Mutational analysis of a nanobody designed against a Klebsiella putative quinol monooxygenase

Target, the putative quinol monooxygenase (possibly one domain of it): MNINIVVFIYPEESFFDEMIFLFKKLKHQTDKEDGCLQFDVYLHEEKFILIEKWENQQSIDTHMSKDYTQNFIGDTKPHIIKTEVYRLKGL

Starting nanobody, numbered sequentially along the chain: QVQLVESGGGLVQAGGSLRLSCAASGFSISNYWSYWYRQAPGKEREWVAAINGGNGNTRYADSVKGRFTISRDNAKNTVYLQMNSLKPEDTAVYYCNVSTWSGTDPGPDYWGQGTQVTVSA

Computed backbone of the complex, before any changes:
């Protein structure tokens, strides 16, 4: 059963442009993953919104094990004010 | 029960060295990024250094590059901060932090109680 996720990421204002660059890199690599069905990143006001769809939990676990995913986390976490993550249930 | 306990702080003269430790229990540091932050009196908390528990990759704030080294020992479940060439502006309470965010679930942020570092002129 496919897994649908929305993520809201609120960076420090001074890091916003760097975050755009880092998200573009992350999306480029993530789109190549076999179990990644959707990985889209949008802007709205002071936050980024990620719309994600994964084939299964193993696909997400694999994504989290990737060096580029871990590098993104290490580069960005000190500059993020707040993160919200919702696993969505389809109607 | 998850716990982070910092130790190794103290009083040192400028140019000196200290080594901080952060002992973790209740989870494995090998699965997460571990961080050092510091907060000087009247200042906002600032990030200092980070290490990936799995692959050992490190990151440093510009203010400490070349002077501080973050490391970890996964067998002891402990993160270290070696601080060399200390300056009075390094005076702060140093906090250990581990983020367990998994990308699908915002895991809790764990914080230690802090350890005081004082660098005299």
């Amino acid at each position: 059963m496919n897994i649908n996720i929305v993520v809201f990421i609120y960076p420090e204002e001074s890091f916003f442009d760097e975050m755009i660059f880092l998200f573009k890199k992350l999306k480029h690599q993530t789109d190549k993953e076999d179990g990644c069905l959707q990985f889209d990143v949008y802007l709205h006001e002071e936050k980024f919104i990620l719309i994600e769809k994964w084939e299964n939990q193993q696909s997400i676990d694999t994504h989290m094990s990737k060096d580029y995913t871990q590098n993104f986390i290490g580069d960005t976490k000190p500059h993020i004010i707040k993160t919200e993550v919702y696993r969505l249930k389809g109607l | 029960q998850v716990q982070l306990v910092e130790s190794g702080g103290g009083l040192v003269q400028a140019g000196g060295s200290l080594r901080l430790s952060c002992a973790a229990s209740g989870f494995s540091i090998s699965n997460y990024w571990s961080y050092w932050y510091r907060q000087a009196p009247g200042k906002e908390r600032e990030w200092v250094a980070a290490i990936n528990g799995g692959n050992g990759n490190t990151r440093y704030a510009d203010s400490v590059k070349g002077r501080f080294t973050i490391s970890r020992d996964n067998a002891k479940n402990t993160v270290y901060l070696q601080m060399n060439s200390l300056k009075p502006e390094d005076t702060a309470v140093y906090y250990c932090n581990v983020s367990t965010w998994s990308g699908t679930d915002p895991g809790p942020d764990y914080w230690g109680q802090g350890t005081q570092v004082t660098v005299s002129a």

All structures and binding effects were computed, not measured.

1. N97→Q + W101→S + S102→V, in the nanobody's CDR3, was predicted to weaken binding relative to the starting design, which remained the reference. N97 and framework Y37 lost their hydrogen bonds to target K77. Serine could not reproduce the packing of W101 on target strand residues T83 and V85, and V102 found no stable partner.

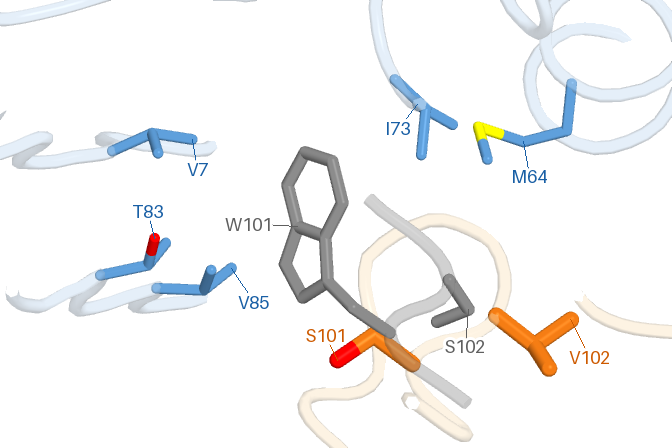
W101→S and S102→V near target M64, T83 and V85, with old side chains gray, new ones orange and target residues blue. In every panel, a dashed line is a polar contact in that particular model; the text counts only contacts that most of the models share.

2. W33→Q + Y35→W (CDR1) + R59→I (CDR2) was computed to be highly unfavorable, and no reliable complex emerged. W33 had hydrogen-bonded to target Q70 and covered I73 and G74, while Y35 had rested on target K77 and P78. Isoleucine could replace neither R59's hydrogen bond to target N71 nor its salt bridge to D75.

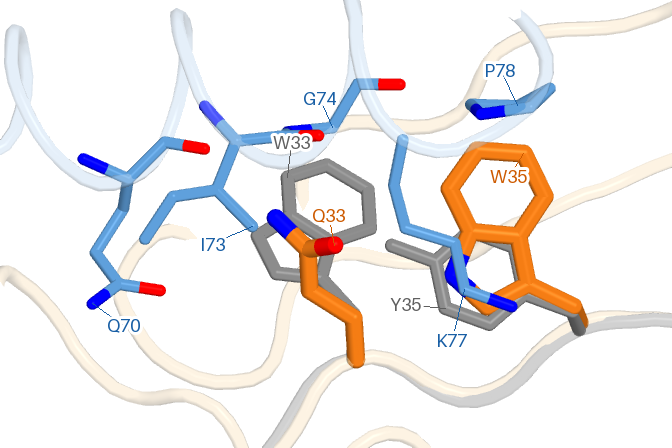
W33→Q and Y35→W with target Q70, I73, G74, K77 and P78.

3. For N52→F (CDR2) + T104→V + P108→E (CDR3), the predicted effect was positive, and this candidate became the reference. F52 traded a hydrogen bond to target Q70 for packing against it. V104 kept threonine's contacts with target I5 and I60, which plausibly suit a fully nonpolar neighbor. Position 108 made no lasting contact before or after.

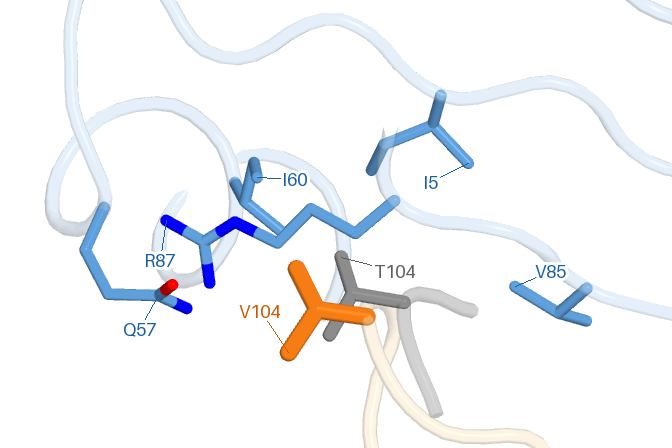
T104→V beside target I5 and I60.

4. F52→L + R59→K + S102→R was predicted to be severely damaging and gave no dependable binding mode. Lysine retained the charge of R59 but lacked the guanidinium group that had engaged target N71 and D75. The candidate also removed the ring lying on target Q70 and placed a charge near target M64.

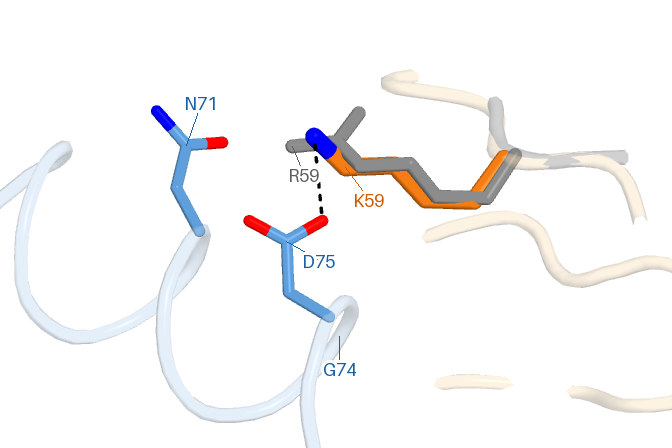
R59→K with target N71, G74 and D75.

5. The CDR3 pair S102→Y + G103→S was computed to be unfavorable. Y102 packed against target V7, E52 and M64 and hydrogen-bonded to E52 and, through its backbone, R87. However, the nanobody shifted: W101 left target T83, and V104 left target I5 and I60. The new contacts apparently did not compensate.

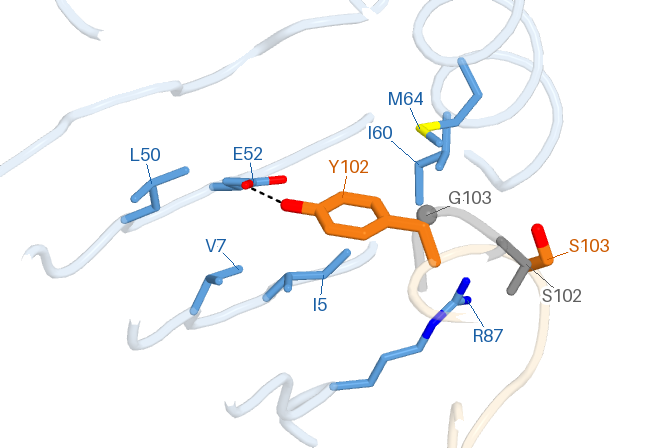
S102→Y and G103→S among target V7, E52, M64 and R87.

6. Y35→E + F52→T + V104→W had a strongly negative predicted effect, leaving the binding mode uncertain. The rings contacting target K77, P78 and Q70 were removed, and tryptophan may have been too large for valine's place against target I5 and I60.

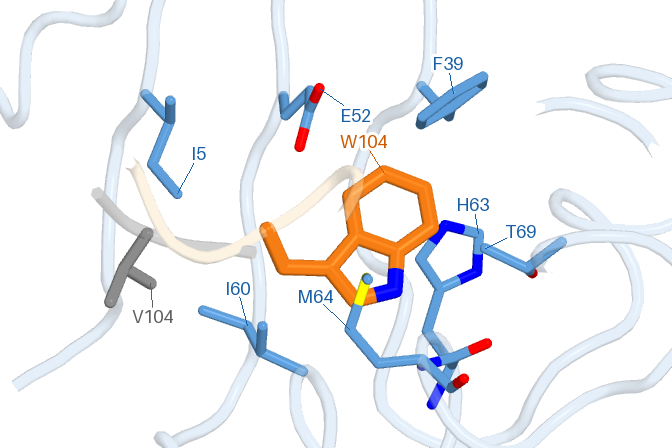
V104→W near target I5, F39 and I60.

7. W33→H + F52→N + W101→M was predicted to weaken binding greatly, and no credible complex was obtained. Histidine offered less surface than W33 for covering target Q70, I73 and G74, and flexible methionine replaced the indole on target T83. N52 had supported a complex in the starting design, so the tryptophan losses were likelier causes.

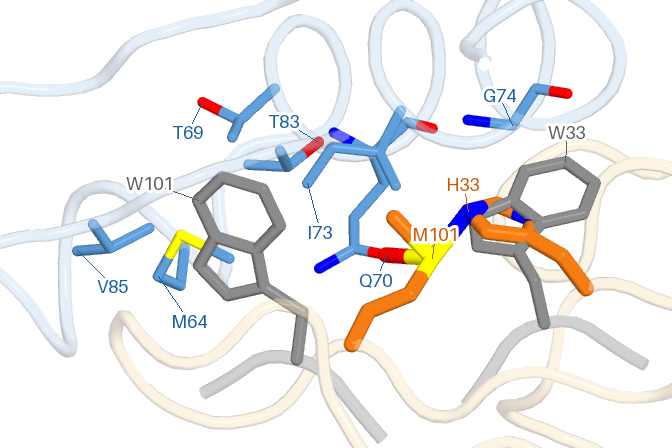
W33→H and W101→M with target Q70, I73, G74 and T83.

8. Y35→R + N57→D (CDR2) was computed to be very unfavorable, with no trustworthy placement of the nanobody. N57 had only grazed target N71 in the reference. Arginine at 35 exchanged aromatic packing on target K77 and P78 for a positive charge, which K77 may have repelled.

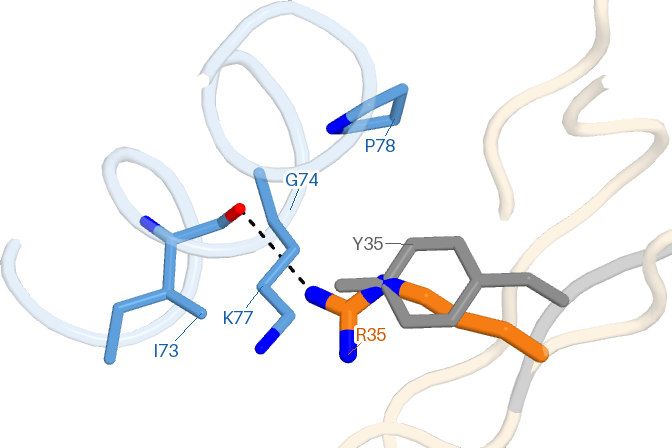
Y35→R beside target K77 and P78.

9. F52→N + S99→D + G103→L, the last two in CDR3, was predicted to be advantageous and was adopted as the reference. Where glycine had made only glancing contact, L103 packed on hydrophobic target L50 and F72. W101 gained packing on target I9 and I80 and a hydrogen bond to T83. N52 again hydrogen-bonded to target Q70, and D99 took over from nanobody D109 in the salt bridge to target K77.

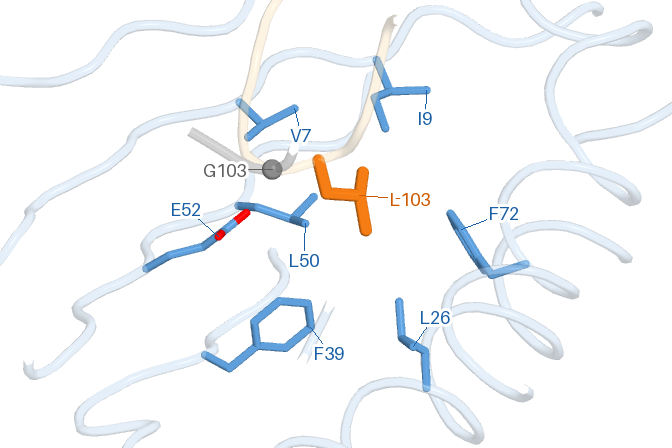
G103→L among target L26, F39, L50 and F72.

10. The predicted effect of W33→T + N57→L + R59→H was strongly negative, and the complex could not be modelled reliably. Threonine was probably too small to cover the target helix from Q70 to G74, and histidine, short and mostly neutral, was a poor substitute for R59 opposite target D75.

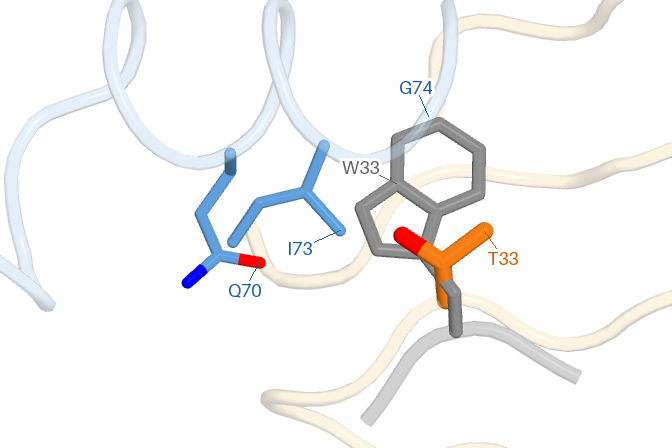
W33→T facing target Q70, I73 and G74.

11. Y35→S + R59→N + N97→F was predicted to be highly damaging and yielded no convincing binding mode. It removed both the ring on target K77 and P78 and the charge paired with target D75. N97 had been only marginally in contact with target K77.

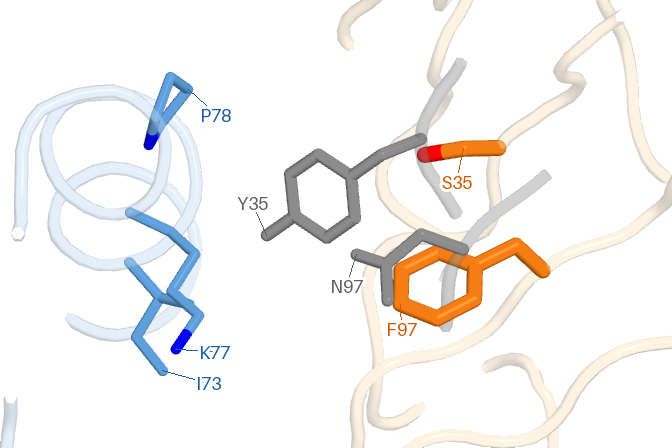
Y35→S and N97→F near target I73, K77 and P78.

12. N55→Y (CDR2) + R59→H + V104→F was computed to be markedly unfavorable, with no well-defined complex. N55 had merely brushed target D67, but R59 had supplied the salt bridge to target D75. V104 had nestled against target I5, I60 and M64, where phenylalanine may not have fitted.

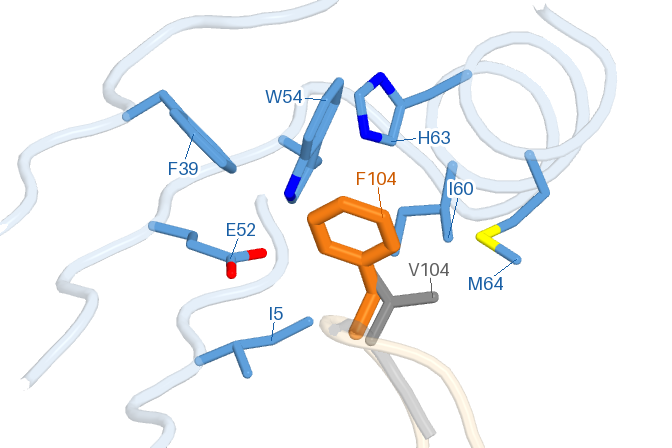
V104→F among target I5, I60 and M64.

13. N52→F + D99→S was predicted to strengthen binding and gave a new reference. F52 packed on target Q70 again, and as S99 relinquished the salt bridge to target K77, nanobody D109 recovered it. This sequence differed from candidate 3 only by G103→L, which isolated a predicted benefit of the leucine, presumably from its hydrophobic packing.

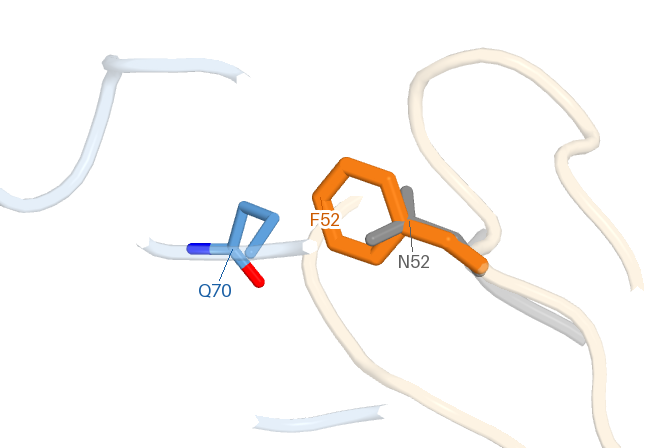
N52→F against target Q70.

14. With Y35→W + F52→Y + N57→Y, the predicted effect was negative. W35 extended its packing to target G74, Y52 stayed on target Q70, and Y57 engaged target D67 and N71. These additions may have been outweighed by losses elsewhere: framework W47 left target H79, W101 left target I9, and V104 lost its backbone hydrogen bond to target R87.

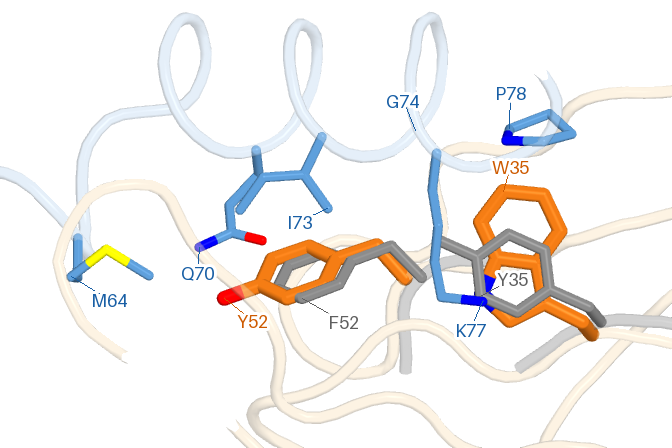
Y35→W and F52→Y with target Q70, G74, K77 and P78.

15. Y35→D + S102→F + D109→E (CDR3) was predicted to weaken binding substantially. D35 formed a salt bridge with target K77 but gave up P78, while E109, despite keeping its charge, lost the bridge to K77. F102 added target I73 to its contact with M64, but neighboring W101 lost its packing on target K77 and its hydrogen bond to T83.

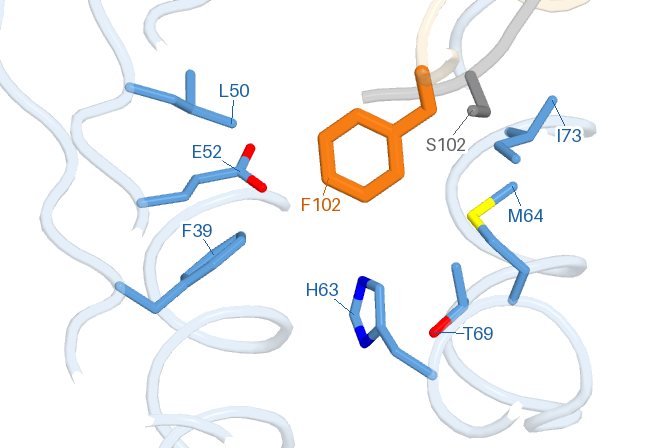
S102→F near target M64 and I73.

16. Y35→R + S102→D + L103→I was computed to be highly unfavorable, and the nanobody could not be placed with confidence. Arginine was again introduced near target K77, and aspartate put a charge where S102 had packed on target M64. Isoleucine's different branching may also have disturbed the fit against target L50 and F72.

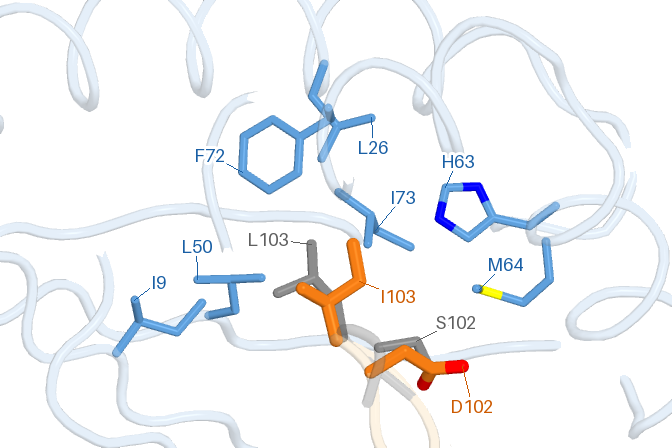
L103→I and S102→D with target L50, M64 and F72.

17. F52→L + S99→Q had a large negative predicted effect. L52 packed on target Q70 and N71, and Q99 on target K77. However, W33 lost a hydrogen bond to target Q70 and its packing on G74, and Y35 left target P78. Disturbance of these CDR1 contacts may explain the decline.

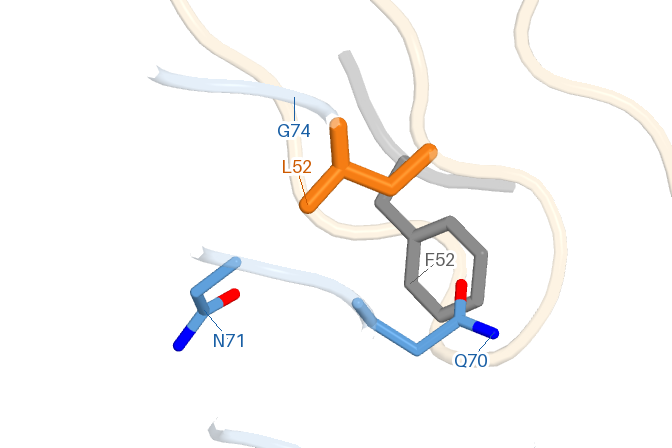
F52→L beside target Q70, N71 and G74.

Candidate 13 was the best design overall. It carried N52→F + G103→L + T104→V + P108→E, had a confidently modelled interface, and was predicted to bind far better than the starting nanobody.

Final sequence: QVQLVESGGGLVQAGGSLRLSCAASGFSISNYWSYWYRQAPGKEREWVAAIFGGNGNTRYADSVKGRFTISRDNAKNTVYLQMNSLKPEDTAVYYCNVSTWSLVDPGEDYWGQGTQVTVSA

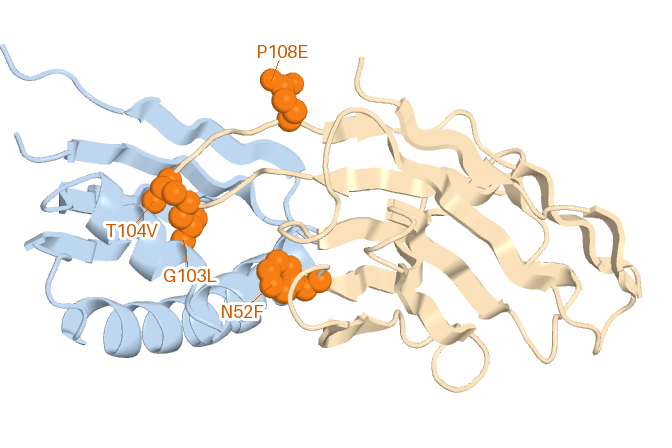
The final complex, with the target pale blue, the nanobody pale orange and side chains that differ from the start as orange spheres.

The predictions favored aromatic nanobody residues along the target's Q70–H79 stretch: W33 on Q70, I73 and G74, F52 on Q70, Y35 on K77 and P78, and W47 on P78 and H79. They also favored charge pairing, with nanobody R59 opposite target D75 and nanobody D109 opposite target K77. In CDR3, the preferred arrangement was tryptophan at 101 against target I9, I80 and T83, leucine at 103 against target L50 and F72, and compact valine at 104 against target I5, I60 and M64, with P106 resting on target V85.

The predictions argued against replacing nanobody W33, Y35, R59 or W101, placing bulky or charged residues at 102, or putting aromatic rings at 104. Because these mutations always came in combination, their individual costs remained uncertain. Added contacts were generally not favored when they displaced the existing aromatic and hydrophobic packing.